# A nanobody against a RelE/ParE family toxin

The target is a bacterial type II toxin-antitoxin system toxin of the RelE/ParE family.

Target sequence: MELTFSKDALKFLKKLPTKDVKRVQTKILYLLNSVEQSGLVPSGELDIKALEGEWQGFLRMRVGKIRIIFAINSELDELQIHGINFRGNAYKTLSVDHAVALKIRT

Starting nanobody, numbered sequentially along the chain: QVQLVESGGGLVQAGGSLRLSCAASGRISSHYPMGWFRQAPGKEREFVAVVLVFGISSDYAHSVKGRFTISRDNAKNTVYLQMNSLKPEDTAVYYCAVARYSFELDSIDYWGQGTQVTVSS

Backbone model:
Amino acid sequence: MELTFSKDALKFLKKLPTKDVKRVQTKILYLLNSVEQSGLVPSGELDIKALEGEWQGFLRMRVGKIRIIFAINSELDELQIHGINFRGNAYKTLSVDHAVALKIRT
Amino acid sequence: QVQLVESGGGLVQAGGSLRLSCAASGRISSHYPMGWFRQAPGKEREFVAVVLVFGISSDYAHSVKGRFTISRDNAKNTVYLQMNSLKPEDTAVYYCAVARYSFELDSIDYWGQGTQVTVSS
């Protein structure tokens, strides 16, 4: 399974202190490996919720005060990181170019 | 099934420089942390430097900060450690490492064979 980042997510990561980048990286890689091993999102171990409305098909993971908006694209075999922001700002930085109707494994 | 091959070690005088390389073979994501540990005789293996996600950030042991620079060539799956202002206490076997989660000694998934660096006074 490939891990992909939007340009906005990469820009946000570049501005974070190294300590926060390490925490985010550990959680994203844990998520990636859990989905690869089991085919399931580890919502019991990670703070993950499905989004609704305009963001249906996307999930949100919290890491401290950081929110990560992601989707699992089964057709491309990708874990796609669409946005990374502080709490309250996550939806403003989502790329509209990634407005793909993703079929999420449930 | 990842193999890590270090090169660039050797003997150098104090104040000198060396550049280590580590090439990864096999299937490895460019997103996994990759970096270096070292082990002096009679001591535990210790963290030196790591390149984090997408080469966006790097981290260093306090003892090498400002003297060592880590970089990554994602196209070649290769990391480099530029070691400047070398000191005798930098003498160790340097090990390349890859982690799938966290770049901590007890969490490393793949180790290289090591390359000797000897700094004479």

All structures and binding effects here are computed predictions, not measurements, and could be mistaken.

## The loops around target Q25 and N33

The first mutant carried P33A in CDR1, where the proline had rested against target Q25 and L29. With this change, the binder was predicted to rank far below the reference, the best design so far, which at this point was the starting nanobody. No reliable bound arrangement emerged. Proline both supplies a nonpolar ring and restricts the backbone, so alanine may have cost packing and loop shape together.

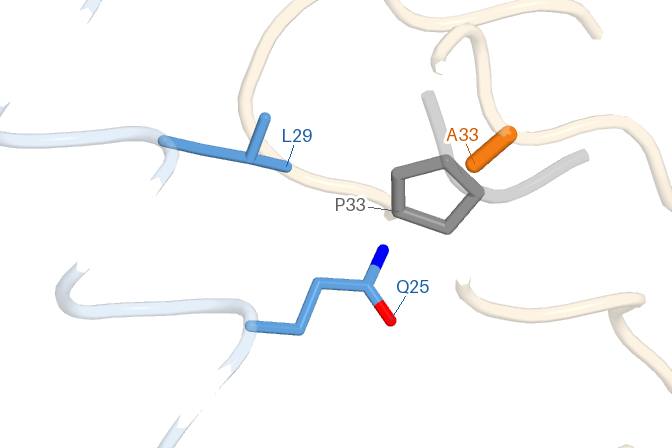
P33A near target Q25 and L29, with the old side chain in gray, the new one in orange and target residues in blue. Only one of the repeated predictions is pictured each time, with dashes for its possible hydrogen bonds; some don't hold up in repeat predictions, and the text doesn't count them.

The next mutant paired L52Y with S57F in CDR2. Binder L52 had lain against target V21, K22 and Q25, while S57 only grazed V21. The binder carrying both was predicted to underperform the reference. Y52 kept the leucine's partners and F57 reached target L13, K14 and V21, but binder Y32 lost its hydrogen bond to target N33. The added aromatic bulk may have shifted how the binder sat.

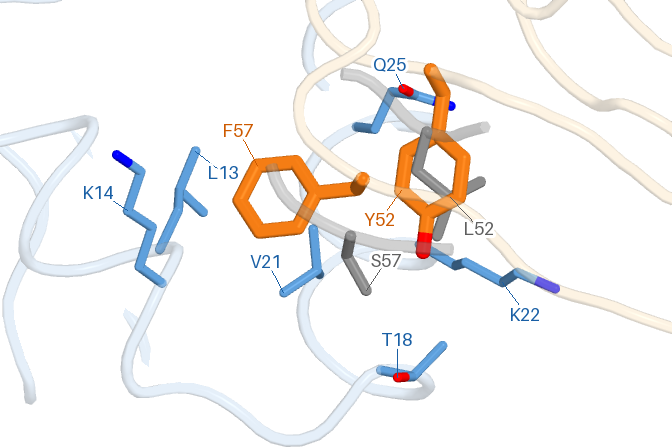
L52Y and S57F with target L13, K14, T18, V21, K22 and Q25.

R100N changed a CDR3 residue that had hydrogen-bonded to target N33 through the backbone. Against the reference, the computed outcome was flat for binding, and the change was not kept. N100 made the same bond, which probably explains the tolerance: a main-chain contact can survive a very different side chain.

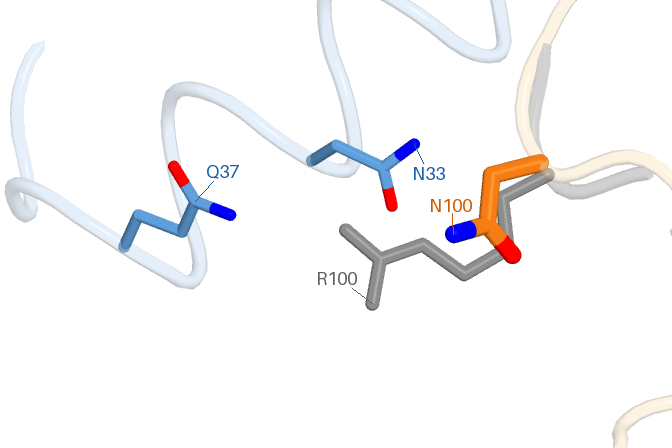
R100N beside target N33 and Q37.

R27K and L52N came together. Binder R27 had no persistent contact, whereas L52 covered target V21, K22 and Q25. As for this pair, the binder ended up with far worse predicted binding, and the complex could not be modelled with confidence. Putting a polar amide against valine and the carbon chain of lysine seemed the likelier cause, although R27K could not be excluded.

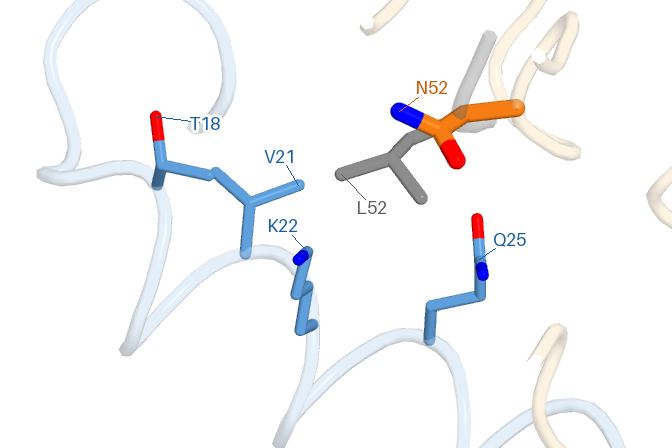
L52N facing target T18, V21, K22 and Q25.

## The target's N-terminal strand and the CDR2 loop

The following mutant combined H31Y and S57D. Binder H31 had packed against target L3, and S57 had skimmed V21. In a word, the prediction was better, and this mutant became the reference. Y31 lay against target L3, L29 and L32, hydrogen-bonded to the backbone of M1 and made a backbone hydrogen bond with Q25. D57 touched and hydrogen-bonded to target T18. Tyrosine plausibly suited a site where leucines border exposed backbone, but either change could have contributed.

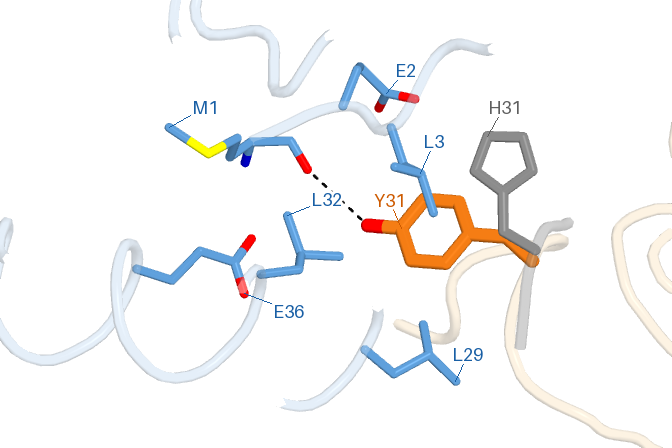
H31Y among target M1, E2, L3, L29, L32 and E36.

V53S replaced a binder valine that sat against target F5 and Q25. With serine there, the binder was predicted to rank below the reference. S53 had both a backbone bond and a further hydrogen bond to target Q25, but no longer touched F5. The polar contact apparently did not repay the loss of nonpolar surface.

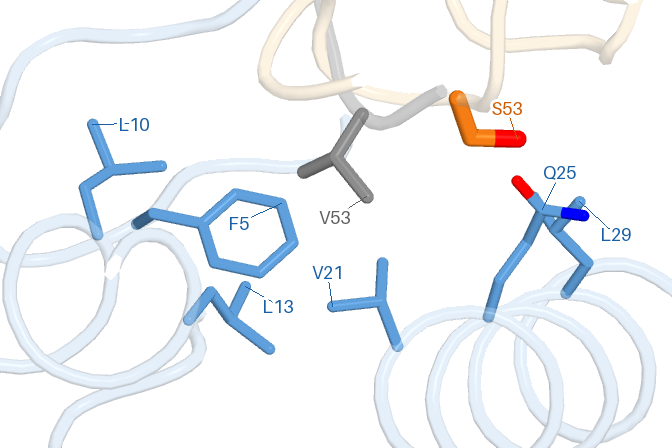
V53S with target F5, L10, L13, V21, Q25 and L29.

F54V and D57L altered the binder residues that met target F5 and T18, respectively. This mutant was expected to bind less well than the reference. V54 found no lasting partner, and L57 traded the T18 hydrogen bond for packing on target V21. Binder Y31 also lost its bond to target Q25, and I56 slipped off target L13. Valine was probably too short to replace the aromatic ring, though the two changes were not separated.

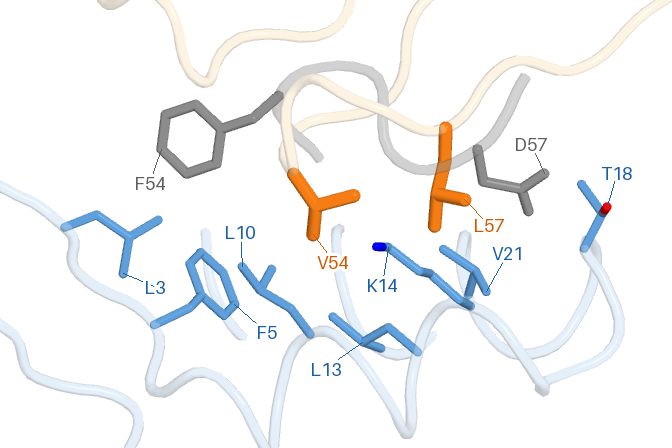
F54V and D57L near target F5, L10, L13, T18 and V21.

Y31H arrived with S102D. Binder Y31 had bonded to target M1 and Q25 amid the leucines, and S102 had just brushed target T26. Relative to the reference, the computed result was negative for binding. H31 still touched target L3, L29 and L32 but lacked the tyrosine's hydrogen bonds, while D102 packed against and bonded to T26. This fitted a preference for tyrosine at 31, although the new aspartate might have carried its own cost.

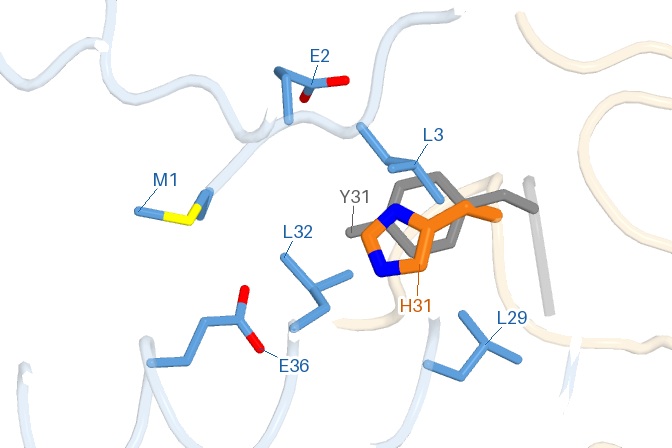
Y31H beside target M1, E2, L3, L29 and L32.

## The helix from target T18 to L29

P33F and S58H changed the binder proline lying on target Q25 and L29 and a serine at the fringe of T18. The binder ended up far weaker in the prediction, with no dependable placement on the target. Since alanine had also fared poorly at 33, proline's particular shape seemed more important than size alone, though H58 may have added to the damage.

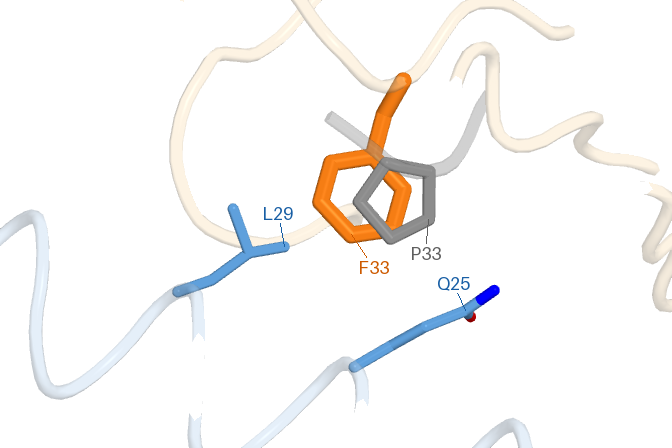
P33F next to target Q25 and L29.

V53I was tried with D57G. Binder V53 had contacted target F5 and Q25, and D57 had bonded to T18. The one-word prediction was neutral, so the reference stayed. I53 extended its packing to target L29, whereas G57 made no steady contact. Binder F54 and I56 picked up target L3 and V21, respectively, while Y31 lost its bond to Q25 and L52 its packing there. Gains and losses may have cancelled.

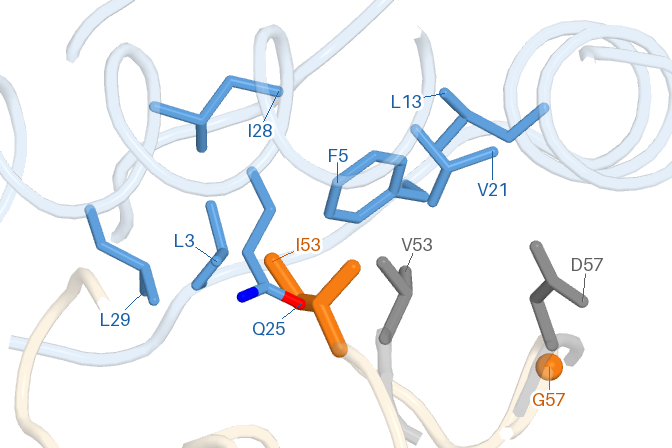
V53I and D57G with target L3, F5, L13, V21, Q25 and L29.

D57E lengthened the binder's acidic side chain that touched and hydrogen-bonded to target T18. With glutamate, the predicted binding fell far below that of the reference. Yet E57 kept both interactions. Binder F54 gained target L13 and Y31 lost its bond to Q25, but these small shifts did not explain so large a drop.

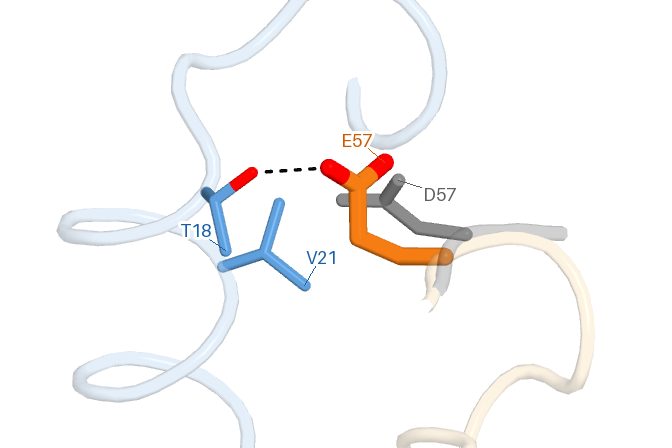
D57E beside target T18 and V21.

V53L enlarged the binder side chain resting on target F5 and Q25. The binder carrying it was predicted to outperform the reference, and took its place. L53 packed on target Q25 and made a backbone hydrogen bond with it, while binder Y31 lost its Q25 bond and P33 left target L29. These contacts did not account for the gain. Leucine may simply have filled the space better, consistent with the poorer showing of small, polar serine.

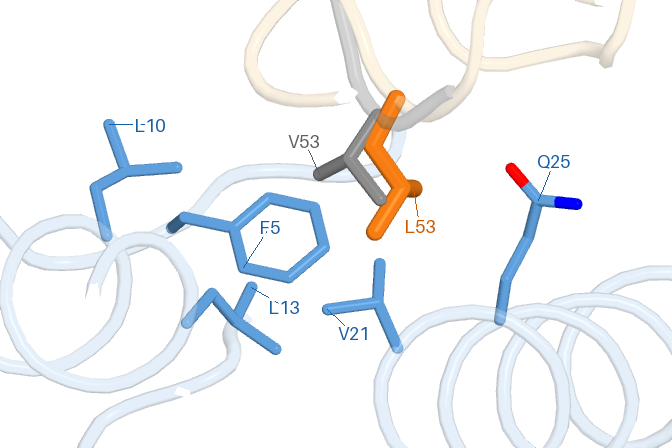
V53L with target F5, L10, L13, V21 and Q25.

D59Y replaced a binder aspartate that packed on target T18 and K22 and formed a salt bridge with the lysine. Compared with the reference, the computed effect on binding was strongly negative, and no trustworthy complex was obtained. Tyrosine removed the negative charge and added a large ring, either of which could have disrupted this site.

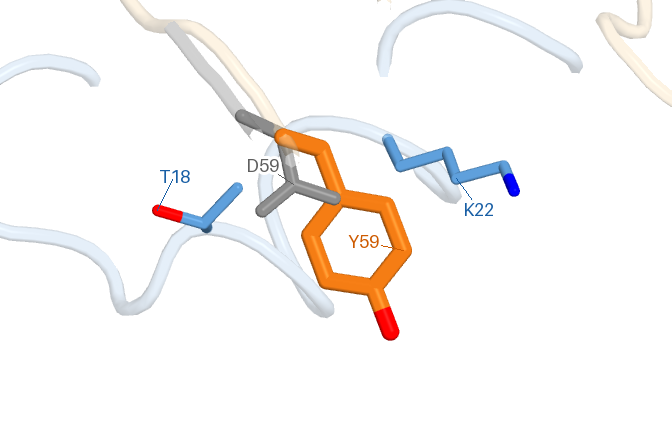
D59Y facing target T18 and K22.

## CDR3 at target Y30 and the neighbouring CDR2 contacts

D57S and Y101I were made together. Binder D57 had bonded to target T18, and Y101 had lain across L29, Y30 and N33. For this pair, predicted binding improved, and both changes entered the reference. S57 kept the T18 bond and touched target V21, while I101 held Y30 and N33. Binder R100 lost its backbone bond to N33, but binder S29 and Y31 gained hydrogen bonds to target E2, and Y31 another to the backbone of L3. A slight reseating may have brought CDR1 onto the strand, though neither change could be credited alone.

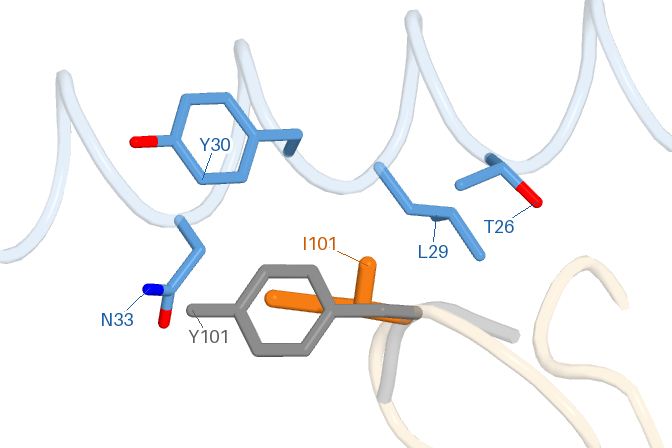
Y101I with target T26, L29, Y30 and N33.

L52Y was next paired with F54N. Binder L52 had covered target V21, K22 and Q25, and F54 now lay on F5 and L10. The prediction, put briefly, was far worse. Y52 exchanged target V21 for T18, N54 had no stable contact, and CDR1 lost its new bonds to E2 and L3. Binder Y31 reached target F5 and E104 formed a salt bridge with target K22, evidently without compensating. Weakened nonpolar packing in CDR2 was a likely cause.

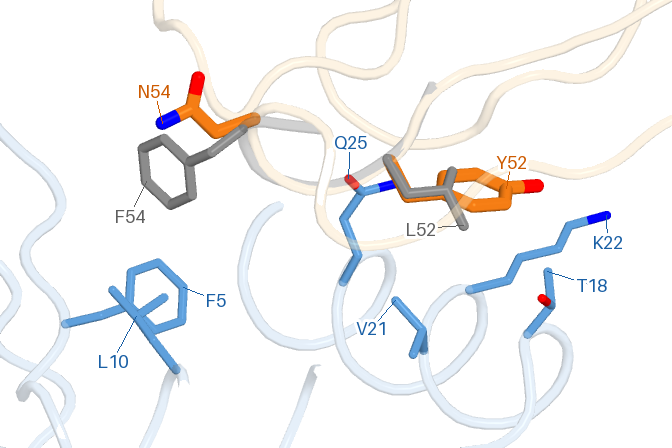
L52Y and F54N with target F5, L10, T18, V21, K22 and Q25.

I101A trimmed the binder side chain that packed against target Y30 and N33. With alanine, the binder was expected to rank below the reference. A101 only grazed target Q25, T26, L29 and N33. Binder R100 regained its backbone bond to N33, while binder S29 lost target E2. A methyl group was probably too small to reach Y30 as tyrosine and isoleucine had.

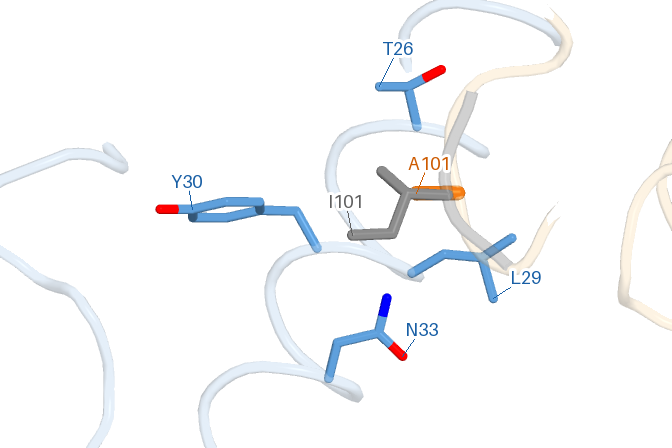
I101A near target T26, L29, Y30 and N33.

## The surface around target K14 and K22

I56D and S57K introduced adjacent charges. Binder I56 had packed on target L13 and K14, and S57 had bonded to T18 and touched V21. This mutant was predicted to bind more weakly than the reference. D56 formed a salt bridge with target K14 but gave up L13, and K57 bonded to the backbone of K14 and L16 instead of T18. CDR1 lost its bonds to target E2, and binder R100 lost a salt bridge with target E36. The new polar contacts, which must compete with water, probably could not offset these losses.

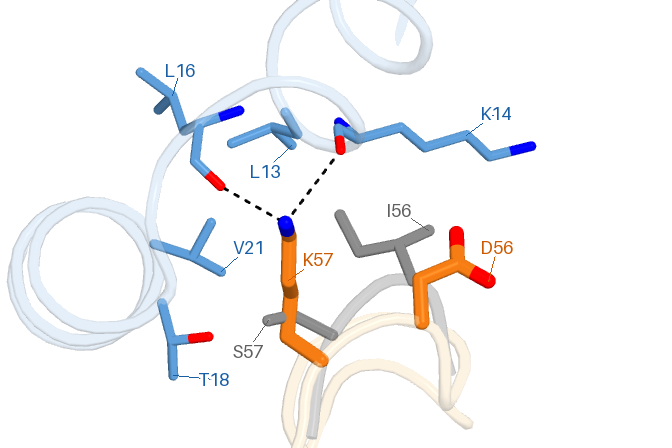
I56D and S57K with target L13, K14, L16, T18 and V21.

P33M and D59E changed the binder proline on target Q25 and the aspartate paired with K22. Against the reference, the computed outcome was sharply negative for binding, with no credible bound structure. Glutamate preserved the charge, but every replacement of P33 had gone this way, so the result said little about E59 itself.

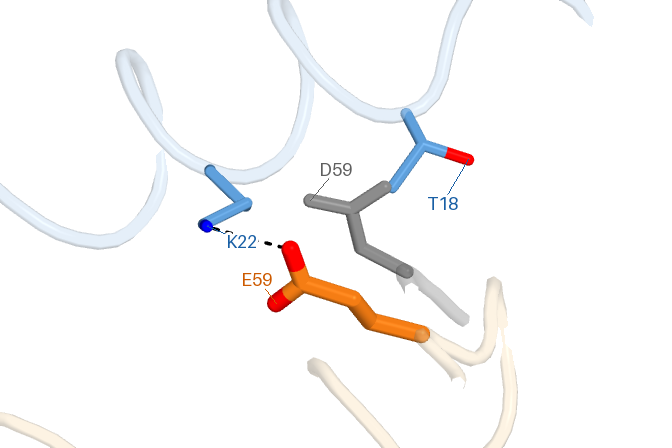
D59E beside target T18 and K22.

L52H altered the binder leucine lying on target V21, K22 and Q25. Here the binder ended up with poorer predicted binding. H52 hydrogen-bonded to Q25 and still touched K22, but left V21. Binder E104 gained a salt bridge with K22, while binder L53, D59 and S29 lost their packing on target F5, packing on K22 and bond to E2, respectively. Together with the tyrosine and asparagine mutants, this suggested that the site preferred leucine's aliphatic shape.

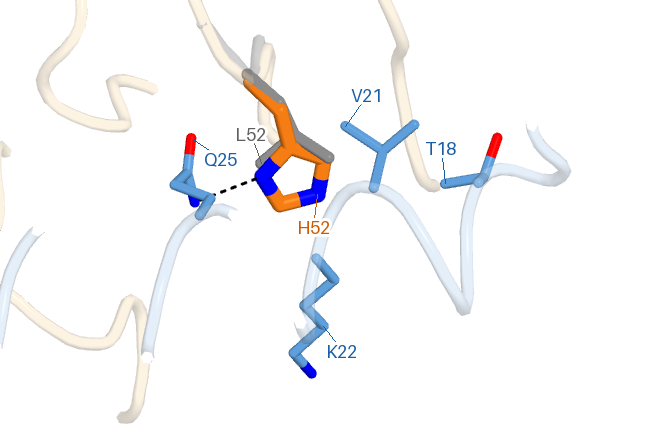
L52H with target T18, V21, K22 and Q25.

## The interface as a whole

The best design carried H31Y, V53L and Y101I, with position 57 back at its original serine. It was predicted to bind far better than the starting nanobody, and its interface was modelled with confidence.

Final sequence: QVQLVESGGGLVQAGGSLRLSCAASGRISSYYPMGWFRQAPGKEREFVAVVLLFGISSDYAHSVKGRFTISRDNAKNTVYLQMNSLKPEDTAVYYCAVARISFELDSIDYWGQGTQVTVSS

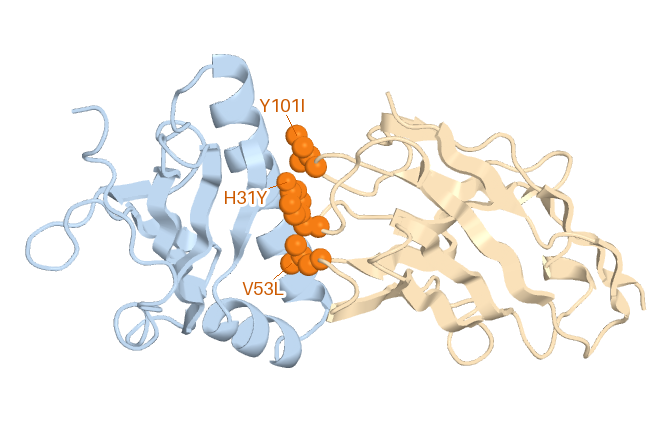
The final complex, with the target in pale blue, the binder in pale orange and side chains that differ from the start as orange spheres.

The predictions favored a nonpolar core in CDR2: binder L52 on target V21, K22 and Q25, L53 on F5, L13 and Q25, F54 on F5 and L10, and I56 on L13 and K14. In CDR1 they favored proline at 33 against target Q25, and tyrosine at 31, packing on target L3, L29 and L32 while bonding to the N-terminal strand. In CDR3, position 101 appeared to need enough hydrophobic bulk to reach target Y30, whereas 100 had tolerated asparagine.

At the polar edge, the predictions favored binder D59 opposite target K22 and a small residue at 57, such as serine or aspartate, near target T18. They argued against replacing P33, putting tyrosine at 59 or a long side chain at 57, and trading core packing for an extra hydrogen bond or salt bridge. The preferences at 31, 54 and 56 were less certain, because those positions were only ever changed alongside another.